# Designing a nanobody against a DUF2249 domain-containing protein

The target is a DUF2249 domain-containing protein from a Gammaproteobacteria bacterium.

Target sequence: MSEVIIDVSDLEPPEPLEHILDNLADLPAQHWLRVHHRRDPVPLYRMLQQMGYRWNTDRVDANRFEILIWPADDPDPRTRKPGADAHP

The binder is a nanobody with this starting sequence: QVQLVESGGGLVQAGGSLRLSCAASGLPSNILYIGWFRQAPGKEREFVAAIFPNGFPDYADSVKGRFTISRDNSKNTQYLQMNSLKPEDTAVYYCAARPRLRSLSEEPKYYWGQGTQVTVSS

Co-folded model of the target and the binder:
């Protein structure tokens, strides 16, 4: 499982949403998307739910947000630990 | 054939309101958003508002709180309600449709309307 990272922090509307949605449409199998953003993109979240994605948003700083986005059918990338998926 | 037809432009006094309409026909199923751009004389065309799939809006900071974009699915028509208009809002307003990219290396091909003039006088 691998991460795709995009930074839209310096972009103005509508470019942050454009970049996020374009990258999700081209997201390879077994990958998830991490977005660096200067704002909490609240309008995005209902779109993600309806498109079959889950997400987690962390506020790293006053003007720094990280949004992790993955297909709802995939495991949550945050809960993966060495040996978590296969214990003998 | 894709067509986007704007209407509702005109002359209005500052503080007034206008409602623009964009009637769409022939759009492919892969449209990312339909929205509005504007171009004042001597300036670059700039984003105003967009309505994304499932009706979610996005706005330029300069119009947030004053403009509202909406969609009437039964008429295949999008609207831009412009309130509290200022002389700085004077521009040709274009309806545009932005398709989803087939790959990230591809440049988007927008579909554009012909534009409608909005003039805000003091």
């Amino acid at each position: 499982m691998s991460e795709v990272i995009i930074d839209v922090s310096d972009l103005e509307p509508p470019e942050p949403l454009e970049h996020i949605l374009d990258n999700l449409a081209d997201l390879p199998a077994q990958h998830w998307l991490r977005v660096h953003h200067r704002r909490d993109p609240v309008p995005l979240y209902r779109m993600l739910q309806q498109m079959g994605y889950r997400w987690n948003t962390d506020r790293v700083d006053a003007n720094r947000f990280e949004i992790l986005i993955w297909p709802a059918d995939d495991p949550d990338p945050r809960t993966r630990k060495p040996g978590a998926d296969a214990h003998p | 054939q894709v067509q986007l037809v704007e209407s509702g432009g005109g002359l209005v006094q500052a503080g007034g309101s206008l409602r623009l309409s964009c009637a769409a026909s022939g759009l492919p199923s892969n449209i990312l958003y339909i929205g509005w751009f504007r171009q004042a004389p001597g300036k670059e065309r700039e984003f105003v508002a967009a309505i994304f799939p499932n009706g979610f809006p996005d706005y330029a900071d300069s119009v947030k709180g004053r403009f509202t974009i909406s969609r009437d699915n039964s008429k295949n028509t999008q609207y831009l309600q412009m309130n509290s208009l200022k002389p700085e809002d004077t521009a040709v307003y274009y309806c545009a449709a932005r398709p989803r990219l087939r790959s990230l290396s591809e440049e988007p091909k927008y579909y554009w309307g012909q534009g409608t003039q909005v003039t805000v006088s003091s």

The site on the target is mostly helical. L17, L21, A25, P43, M47 and M51 offer nonpolar surface, as do the loop residues P13 and P14. E18, D22 and D26 form an acidic stripe, while N23, R39, R46 and Q50 add further polar groups.

In the starting binder, L32 and Y33 of CDR1 meet target E18, F52 and F56 of CDR2 lie against target M47, and framework F47 covers target P13 and P14. In CDR3, R98 forms salt bridges with target E18 and D22.

Numbering is sequential along each chain and follows no antibody scheme. Each trial modifies the incumbent, the best design so far. All structures and outcomes are computed predictions, untested by experiment.

## Trial 1: L104A

Introduced into this binder, L104A is a predicted setback for binding. The CDR3 leucine rests against target D22, N23 and D26, whereas alanine only grazes the latter two. Even this polar surface appears to reward a side chain large enough to cover it.

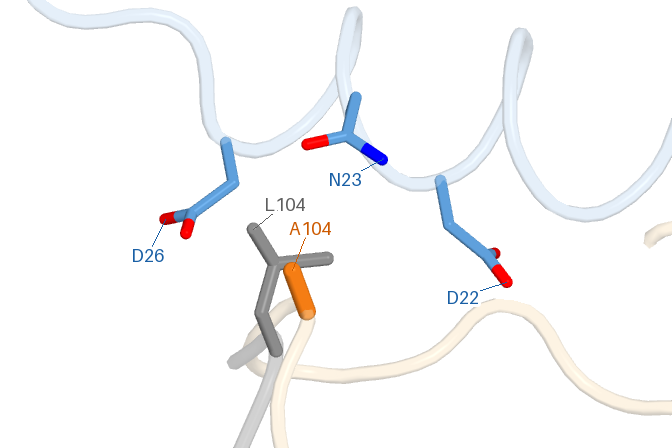
L104A beside target D22, N23 and D26, with the old side chain gray, the new one orange and target residues blue. These views use one predicted model apiece and draw its polar contacts as dashes; only those that persist from model to model count as bonds in the text.

## Trial 2: Y33S/F52M

The Y33S/F52M variant is predicted to engage the target less strongly than the incumbent does. Serine keeps the hydrogen bond to target E18 but loses the ring's packing against P14 and E18. Methionine trades target M47 for E18, and binder D61 loses its salt bridge to target R39. Either missing ring could account for the decline.

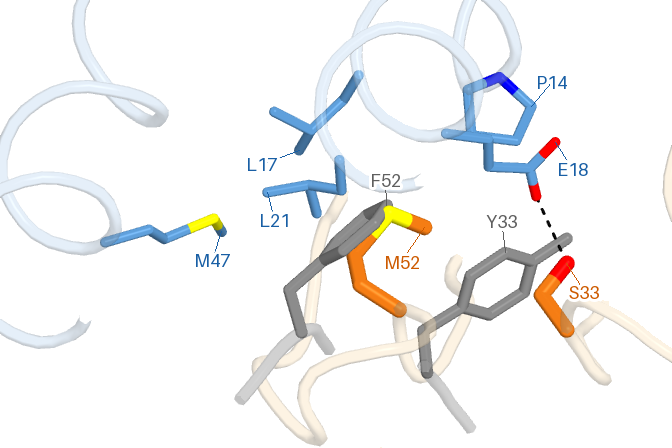
Y33S/F52M with target P14, L17, E18, L21 and M47.

## Trial 3: D58E/R98I

Carrying D58E/R98I, the binder is expected to attach far less firmly, and it cannot be placed reliably on the target. In the incumbent, D58 touches target L17 and R98 pairs with target E18 and D22. Isoleucine cannot form salt bridges, a likely cause, although D58E may contribute.

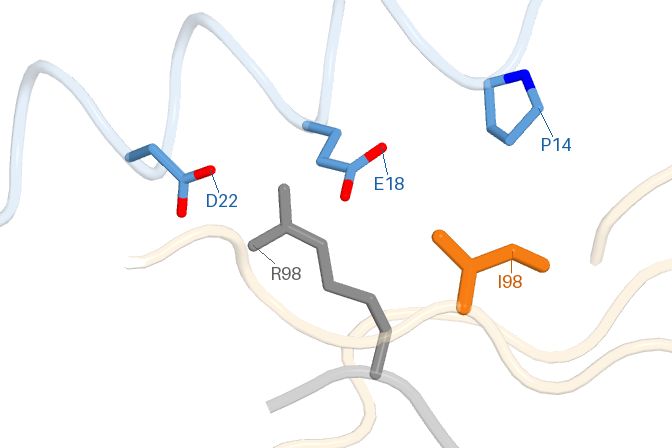
R98I with target P14, E18 and D22.

## Trial 4: F52M/P53Q

With F52M/P53Q, predicted affinity falls below the incumbent's. Methionine holds target L17 and M47 but lets go of L21. Proline 53 brushes target M47, while glutamine finds no lasting partner. A new contact between binder R100 and target A25 apparently does not compensate.

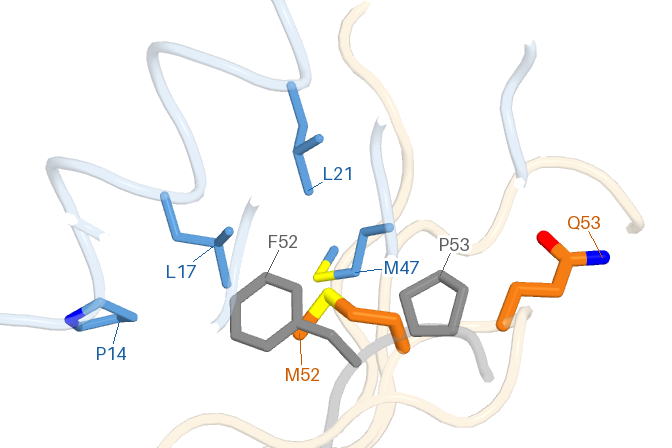
F52M/P53Q with target P14, L17, L21 and M47.

## Trial 5: L101M

In this binder, L101M is a computed setback for binding. Both side chains lie against target D22, so the contacts do not explain the preference for leucine at this CDR3 position.

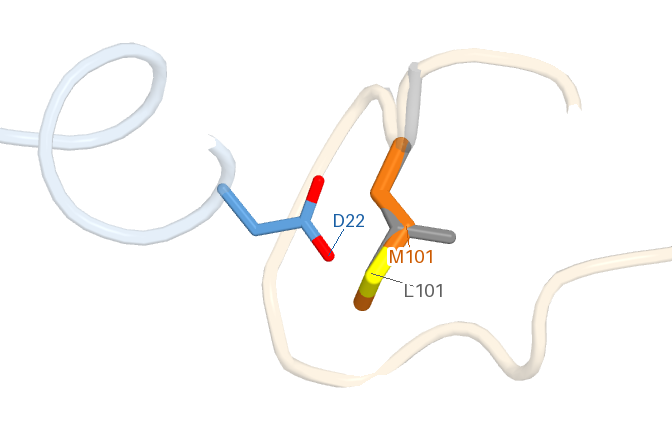
L101M beside target D22.

## Trial 6: L32Y/R98Y

The L32Y/R98Y variant is modelled as engaging the target far less strongly than the incumbent, with no dependable binding arrangement. Tyrosine may be too bulky where L32 fits against target E18 and L21, and at position 98 it lacks the charge that complements target E18 and D22. Both trials that remove R98 fare very poorly, though neither isolates it.

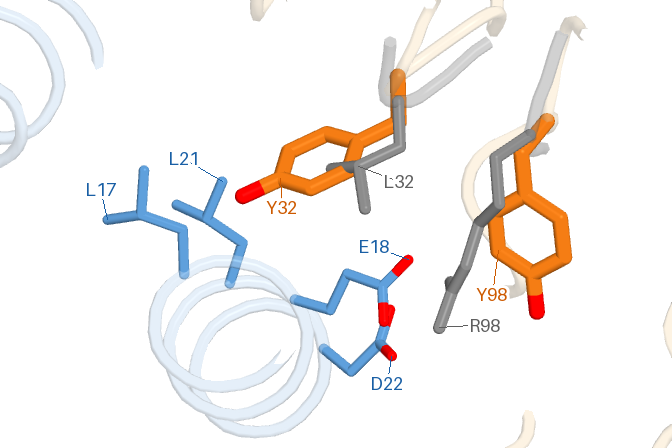
L32Y/R98Y laid onto the earlier design's pose, with target L17, E18, L21 and D22.

## Trial 7: N54G/G55R

Carrying N54G/G55R, the binder is expected to attach more firmly, and this variant becomes the incumbent. Glycine gives up asparagine's hydrogen bond to target Q50, and the arginine makes no steady contact. Target E18 gains packing from binder F52 and loses it from binder L32. These contacts hardly explain the gain; moving the glycine may let CDR2 settle differently.

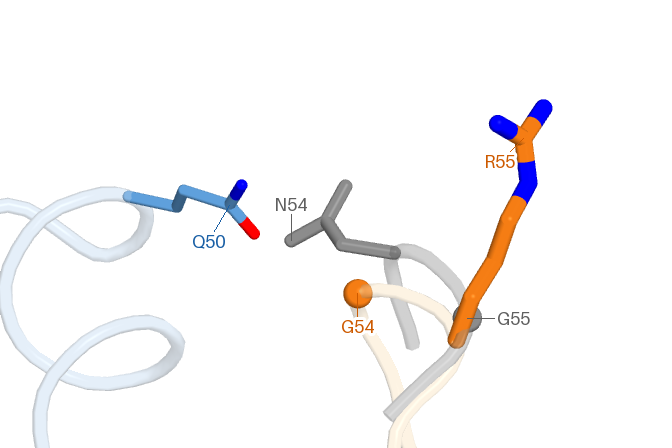
N54G/G55R beside target Q50.

## Trial 8: Y33L/P53K

With Y33L/P53K, predicted affinity improves, and both replacements are carried forward. Leucine loses tyrosine's hydrogen bond to target E18 but fits against both P14 and E18. Where proline only skims target L21 and M47, lysine lies against L21 and M51, presumably using its hydrocarbon stem.

Elsewhere, binder L32 regains target E18, binder F37 reaches target P14, and binder R55 hydrogen-bonds to target Q50. Better nonpolar coverage is a plausible reason for the gain, with the credit belonging to the pair.

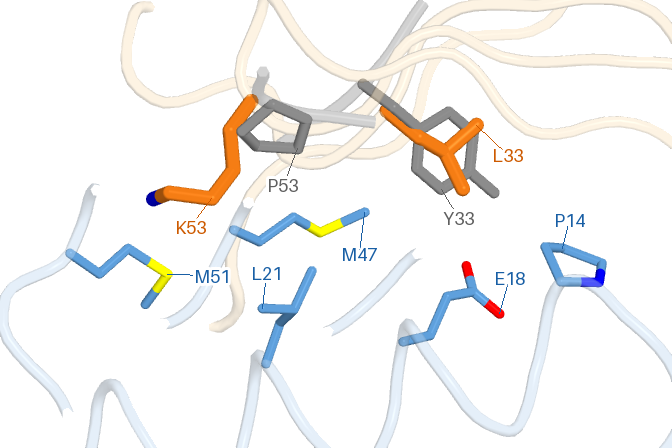
Y33L/P53K with target P14, E18, L21, M47 and M51.

## Trial 9: L33E/R55N

Introduced into the incumbent, L33E/R55N is a large predicted setback, leaving the binder's placement uncertain. Glutamate would put a negative charge where leucine meets target P14 and E18, inviting repulsion. R55N also removes the arginine that bonds to target Q50, so the effects cannot be separated.

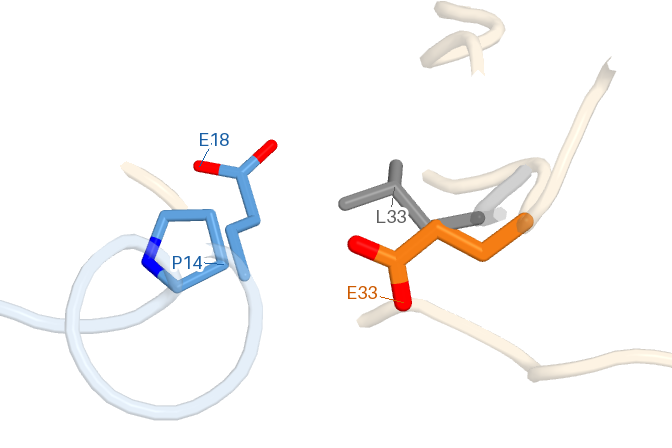
L33E laid onto the earlier design's pose, with target P14 and E18.

## Trial 10: L101F

The L101F variant is predicted to engage the target less strongly than the incumbent. Phenylalanine fails to keep leucine's contact with target D22, and binder K53 leaves target L21, although binder R100 gains target A25. Together with L101M, this suggests that leucine's shape matters beyond its hydrophobicity.

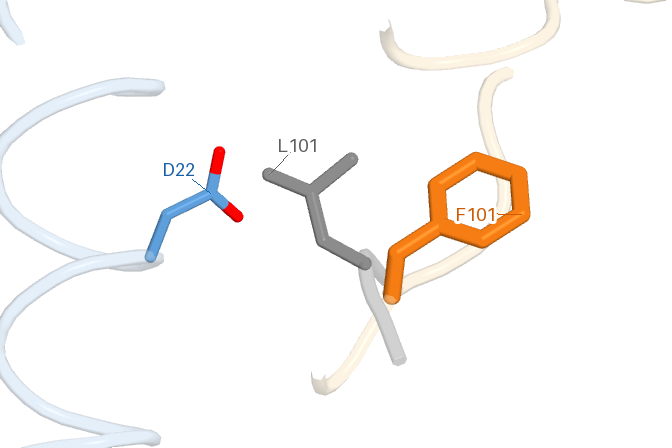
L101F beside target D22.

## Trial 11: R55E

Carrying R55E, the binder is expected to attach about as firmly, so the incumbent stays. Glutamate hydrogen-bonds to target Q50 just as arginine does, while some packing shifts elsewhere. A glutamine amide can both donate and accept hydrogen bonds, which may be why either charge is tolerated.

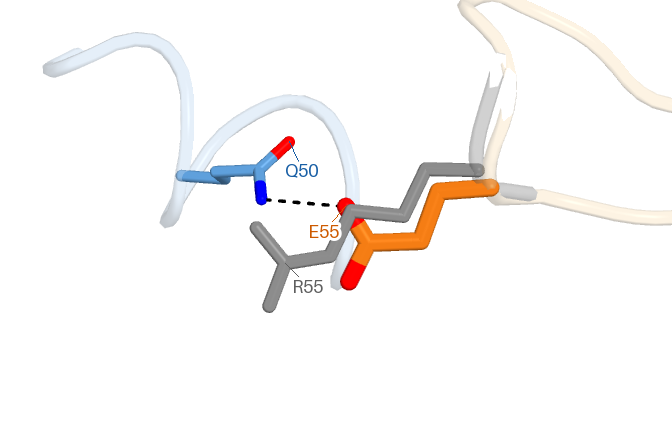
R55E beside target Q50.

## Trial 12: L104K

With L104K, computed affinity diminishes. Lysine might seem a natural partner for the acidic stripe, yet it only brushes target N23 and D26, losing leucine's close fit against those residues and D22. Binder K53 also slips off target L21. As with alanine, lost packing is the likely cost.

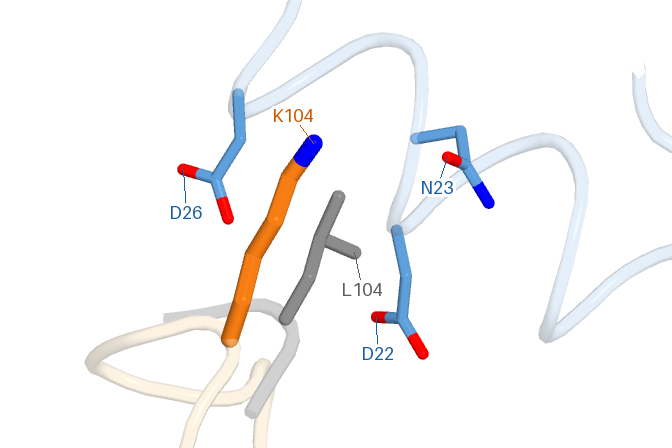
L104K with target D22, N23 and D26.

## Trial 13: L33Y/F52I

In this binder, L33Y/F52I is a large predicted setback, and no reliable complex emerges. The incumbent's L33 covers target P14 and E18, and its F52 spans target L17, L21 and M47. Earlier designs accommodate tyrosine at 33, so suspicion falls on the shorter, branched isoleucine or on the combination.

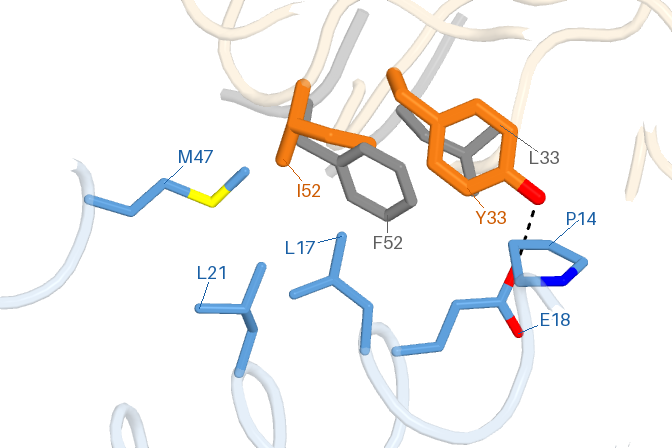
L33Y/F52I with target P14, L17, E18, L21 and M47.

## Trial 14: K53F/F56I

The K53F/F56I variant is computed to engage the target less strongly than the incumbent. Phenylalanine at 53 adds target M47 to L21 and M51. Isoleucine at 56 keeps target R46 and M47 but exchanges Q50 for P43, and binder L104 gains a backbone hydrogen bond to target D26. The contacts give no clear reason for the decline: touching more residues need not mean fitting better.

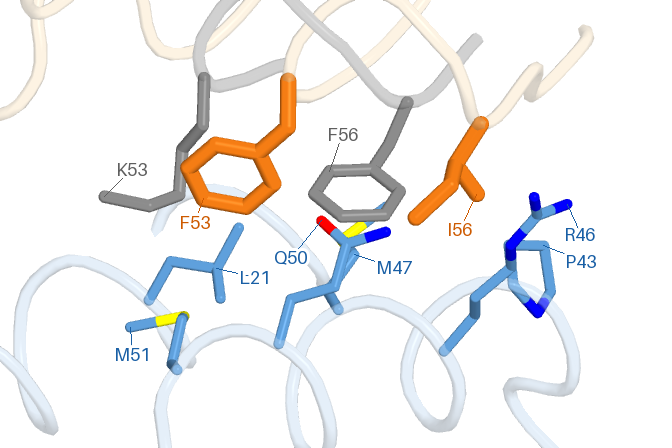
K53F/F56I with target L21, P43, R46, M47, Q50 and M51.

## Trial 15: L33G/D58E

Carrying L33G/D58E, the binder is expected to attach less firmly. Glycine abandons target P14 and E18, while glutamate keeps target L17 and moves from P43 to M47. Binder F52, K53 and R55 lose their respective contacts with target M47, L21 and Q50. New interactions, including a salt bridge from binder R100 to target D26, seem insufficient to offset these losses.

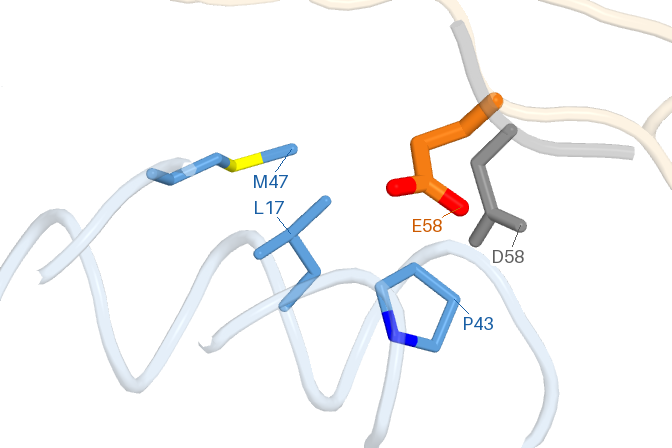
D58E with target L17, P43 and M47.

## Trial 16: K53L

With K53L, predicted affinity improves, giving a new incumbent. Leucine keeps target L21 and gives up M51, while binder F52 gains target P14. This single replacement isolates position 53. Leucine probably suits the nonpolar patch because it covers target L21 without bringing a charge along.

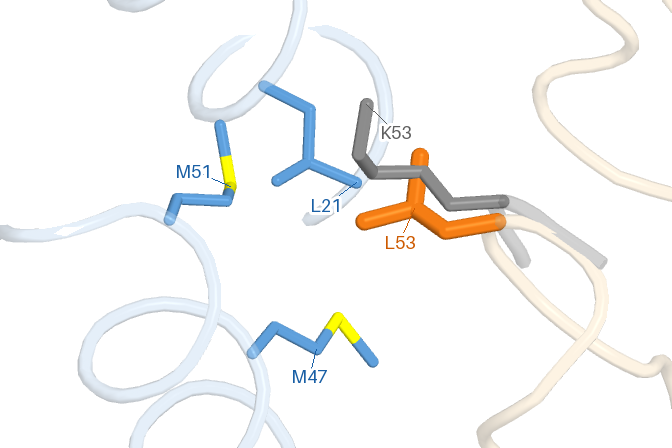
K53L with target L21, M47 and M51.

## Trial 17: F56W/D58N

Introduced into the incumbent, F56W/D58N is predicted to be roughly neutral for binding, and it is not kept. Tryptophan retains target M47 and Q50 but loses R46, and asparagine only skims target L17 and P43, where aspartate sits closely. Binder F52 also loses target P14 and M47. The contacts leave unexplained why these losses cost so little.

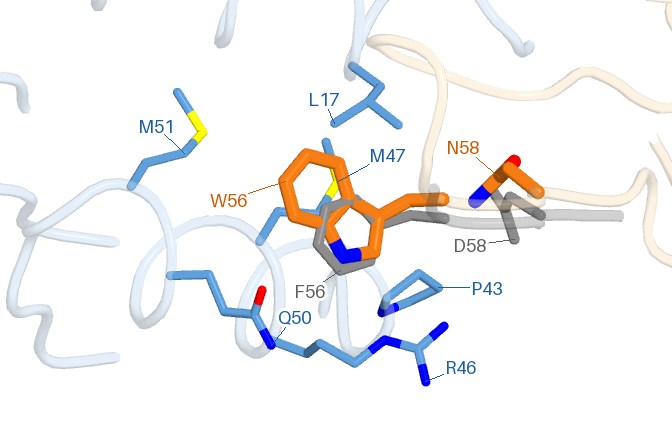
F56W/D58N with target L17, P43, R46, M47, Q50 and M51.

## Trial 18: R100L

The R100L variant is modelled as engaging the target about as strongly as the incumbent, which stays. Arginine scarcely reaches target A25, whereas leucine settles against L21, D22 and A25. Binder L101 and L104 also gain backbone hydrogen bonds to target D22 and D26. Losing a positive charge near the acidic stripe may cancel these gains.

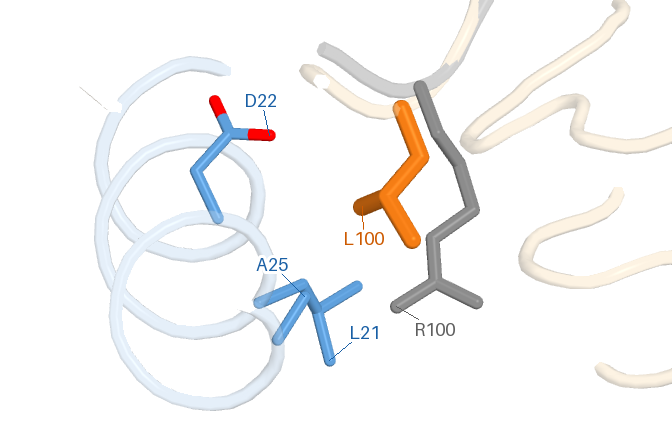
R100L with target L21, D22 and A25.

## Trial 19: L53P/G54L

Carrying L53P/G54L, the binder is expected to attach less firmly. Proline reduces leucine's packing against target L21 to a glancing touch. The new L54 meets target Q50, but binder F56 loses that residue, and binder F52 shifts from target M47 toward E18 and L21. Weaker packing at 53 or a less flexible CDR2 could be responsible.

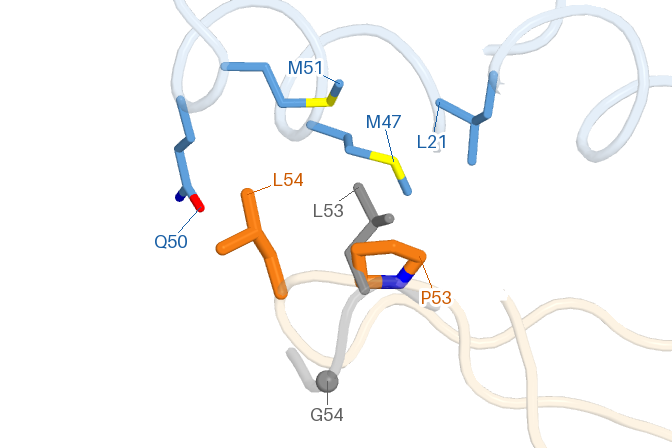
L53P/G54L with target L21, M47, Q50 and M51.

## The final design: Y33L/P53L/N54G/G55R

The best design is the incumbent from trial 16, which builds on trials 7 and 8. It is predicted to bind far better than the starting nanobody, and its interface is modelled with confidence.

Final sequence: QVQLVESGGGLVQAGGSLRLSCAASGLPSNILLIGWFRQAPGKEREFVAAIFLGRFPDYADSVKGRFTISRDNSKNTQYLQMNSLKPEDTAVYYCAARPRLRSLSEEPKYYWGQGTQVTVSS

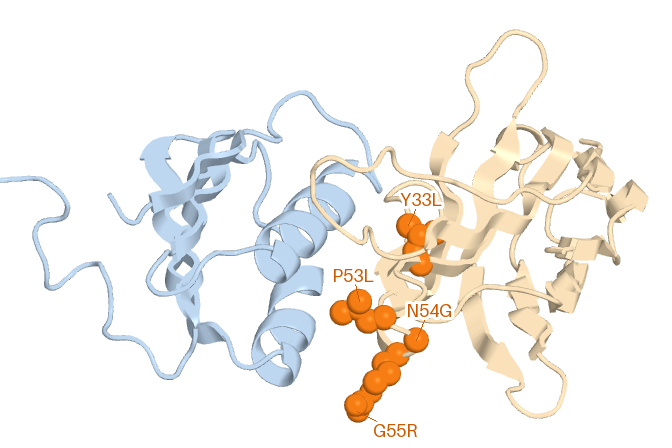
The whole final complex, with the target pale blue, the binder pale orange and side chains that differ from the start as orange spheres.

## What this target wants from a binder

The predictions favor nonpolar coverage of target P13, P14, L17, L21 and M47, supplied by binder leucines at 32, 33 and 53 and phenylalanines at 37, 47, 52 and 56. Of these, only leucine at 53 is supported by a replacement made alone. Glycine at binder position 54 accompanies a predicted gain, and position 55 can reach target Q50 with either arginine or glutamate.

Along the acidic stripe, the predictions favor binder R98 paired with target E18 and D22, flanked by leucines at 101 and 104. Binder Y110, never varied, adds a hydrogen bond to target E18, and binder position 100 accepts arginine or leucine.

The clearest things to avoid in the binder are methionine or phenylalanine at 101 and alanine or lysine at 104. Paired replacements also argue, less directly, against removing R98, giving up the aromatic ring at 52 or 56, and placing a very small or acidic residue at 33.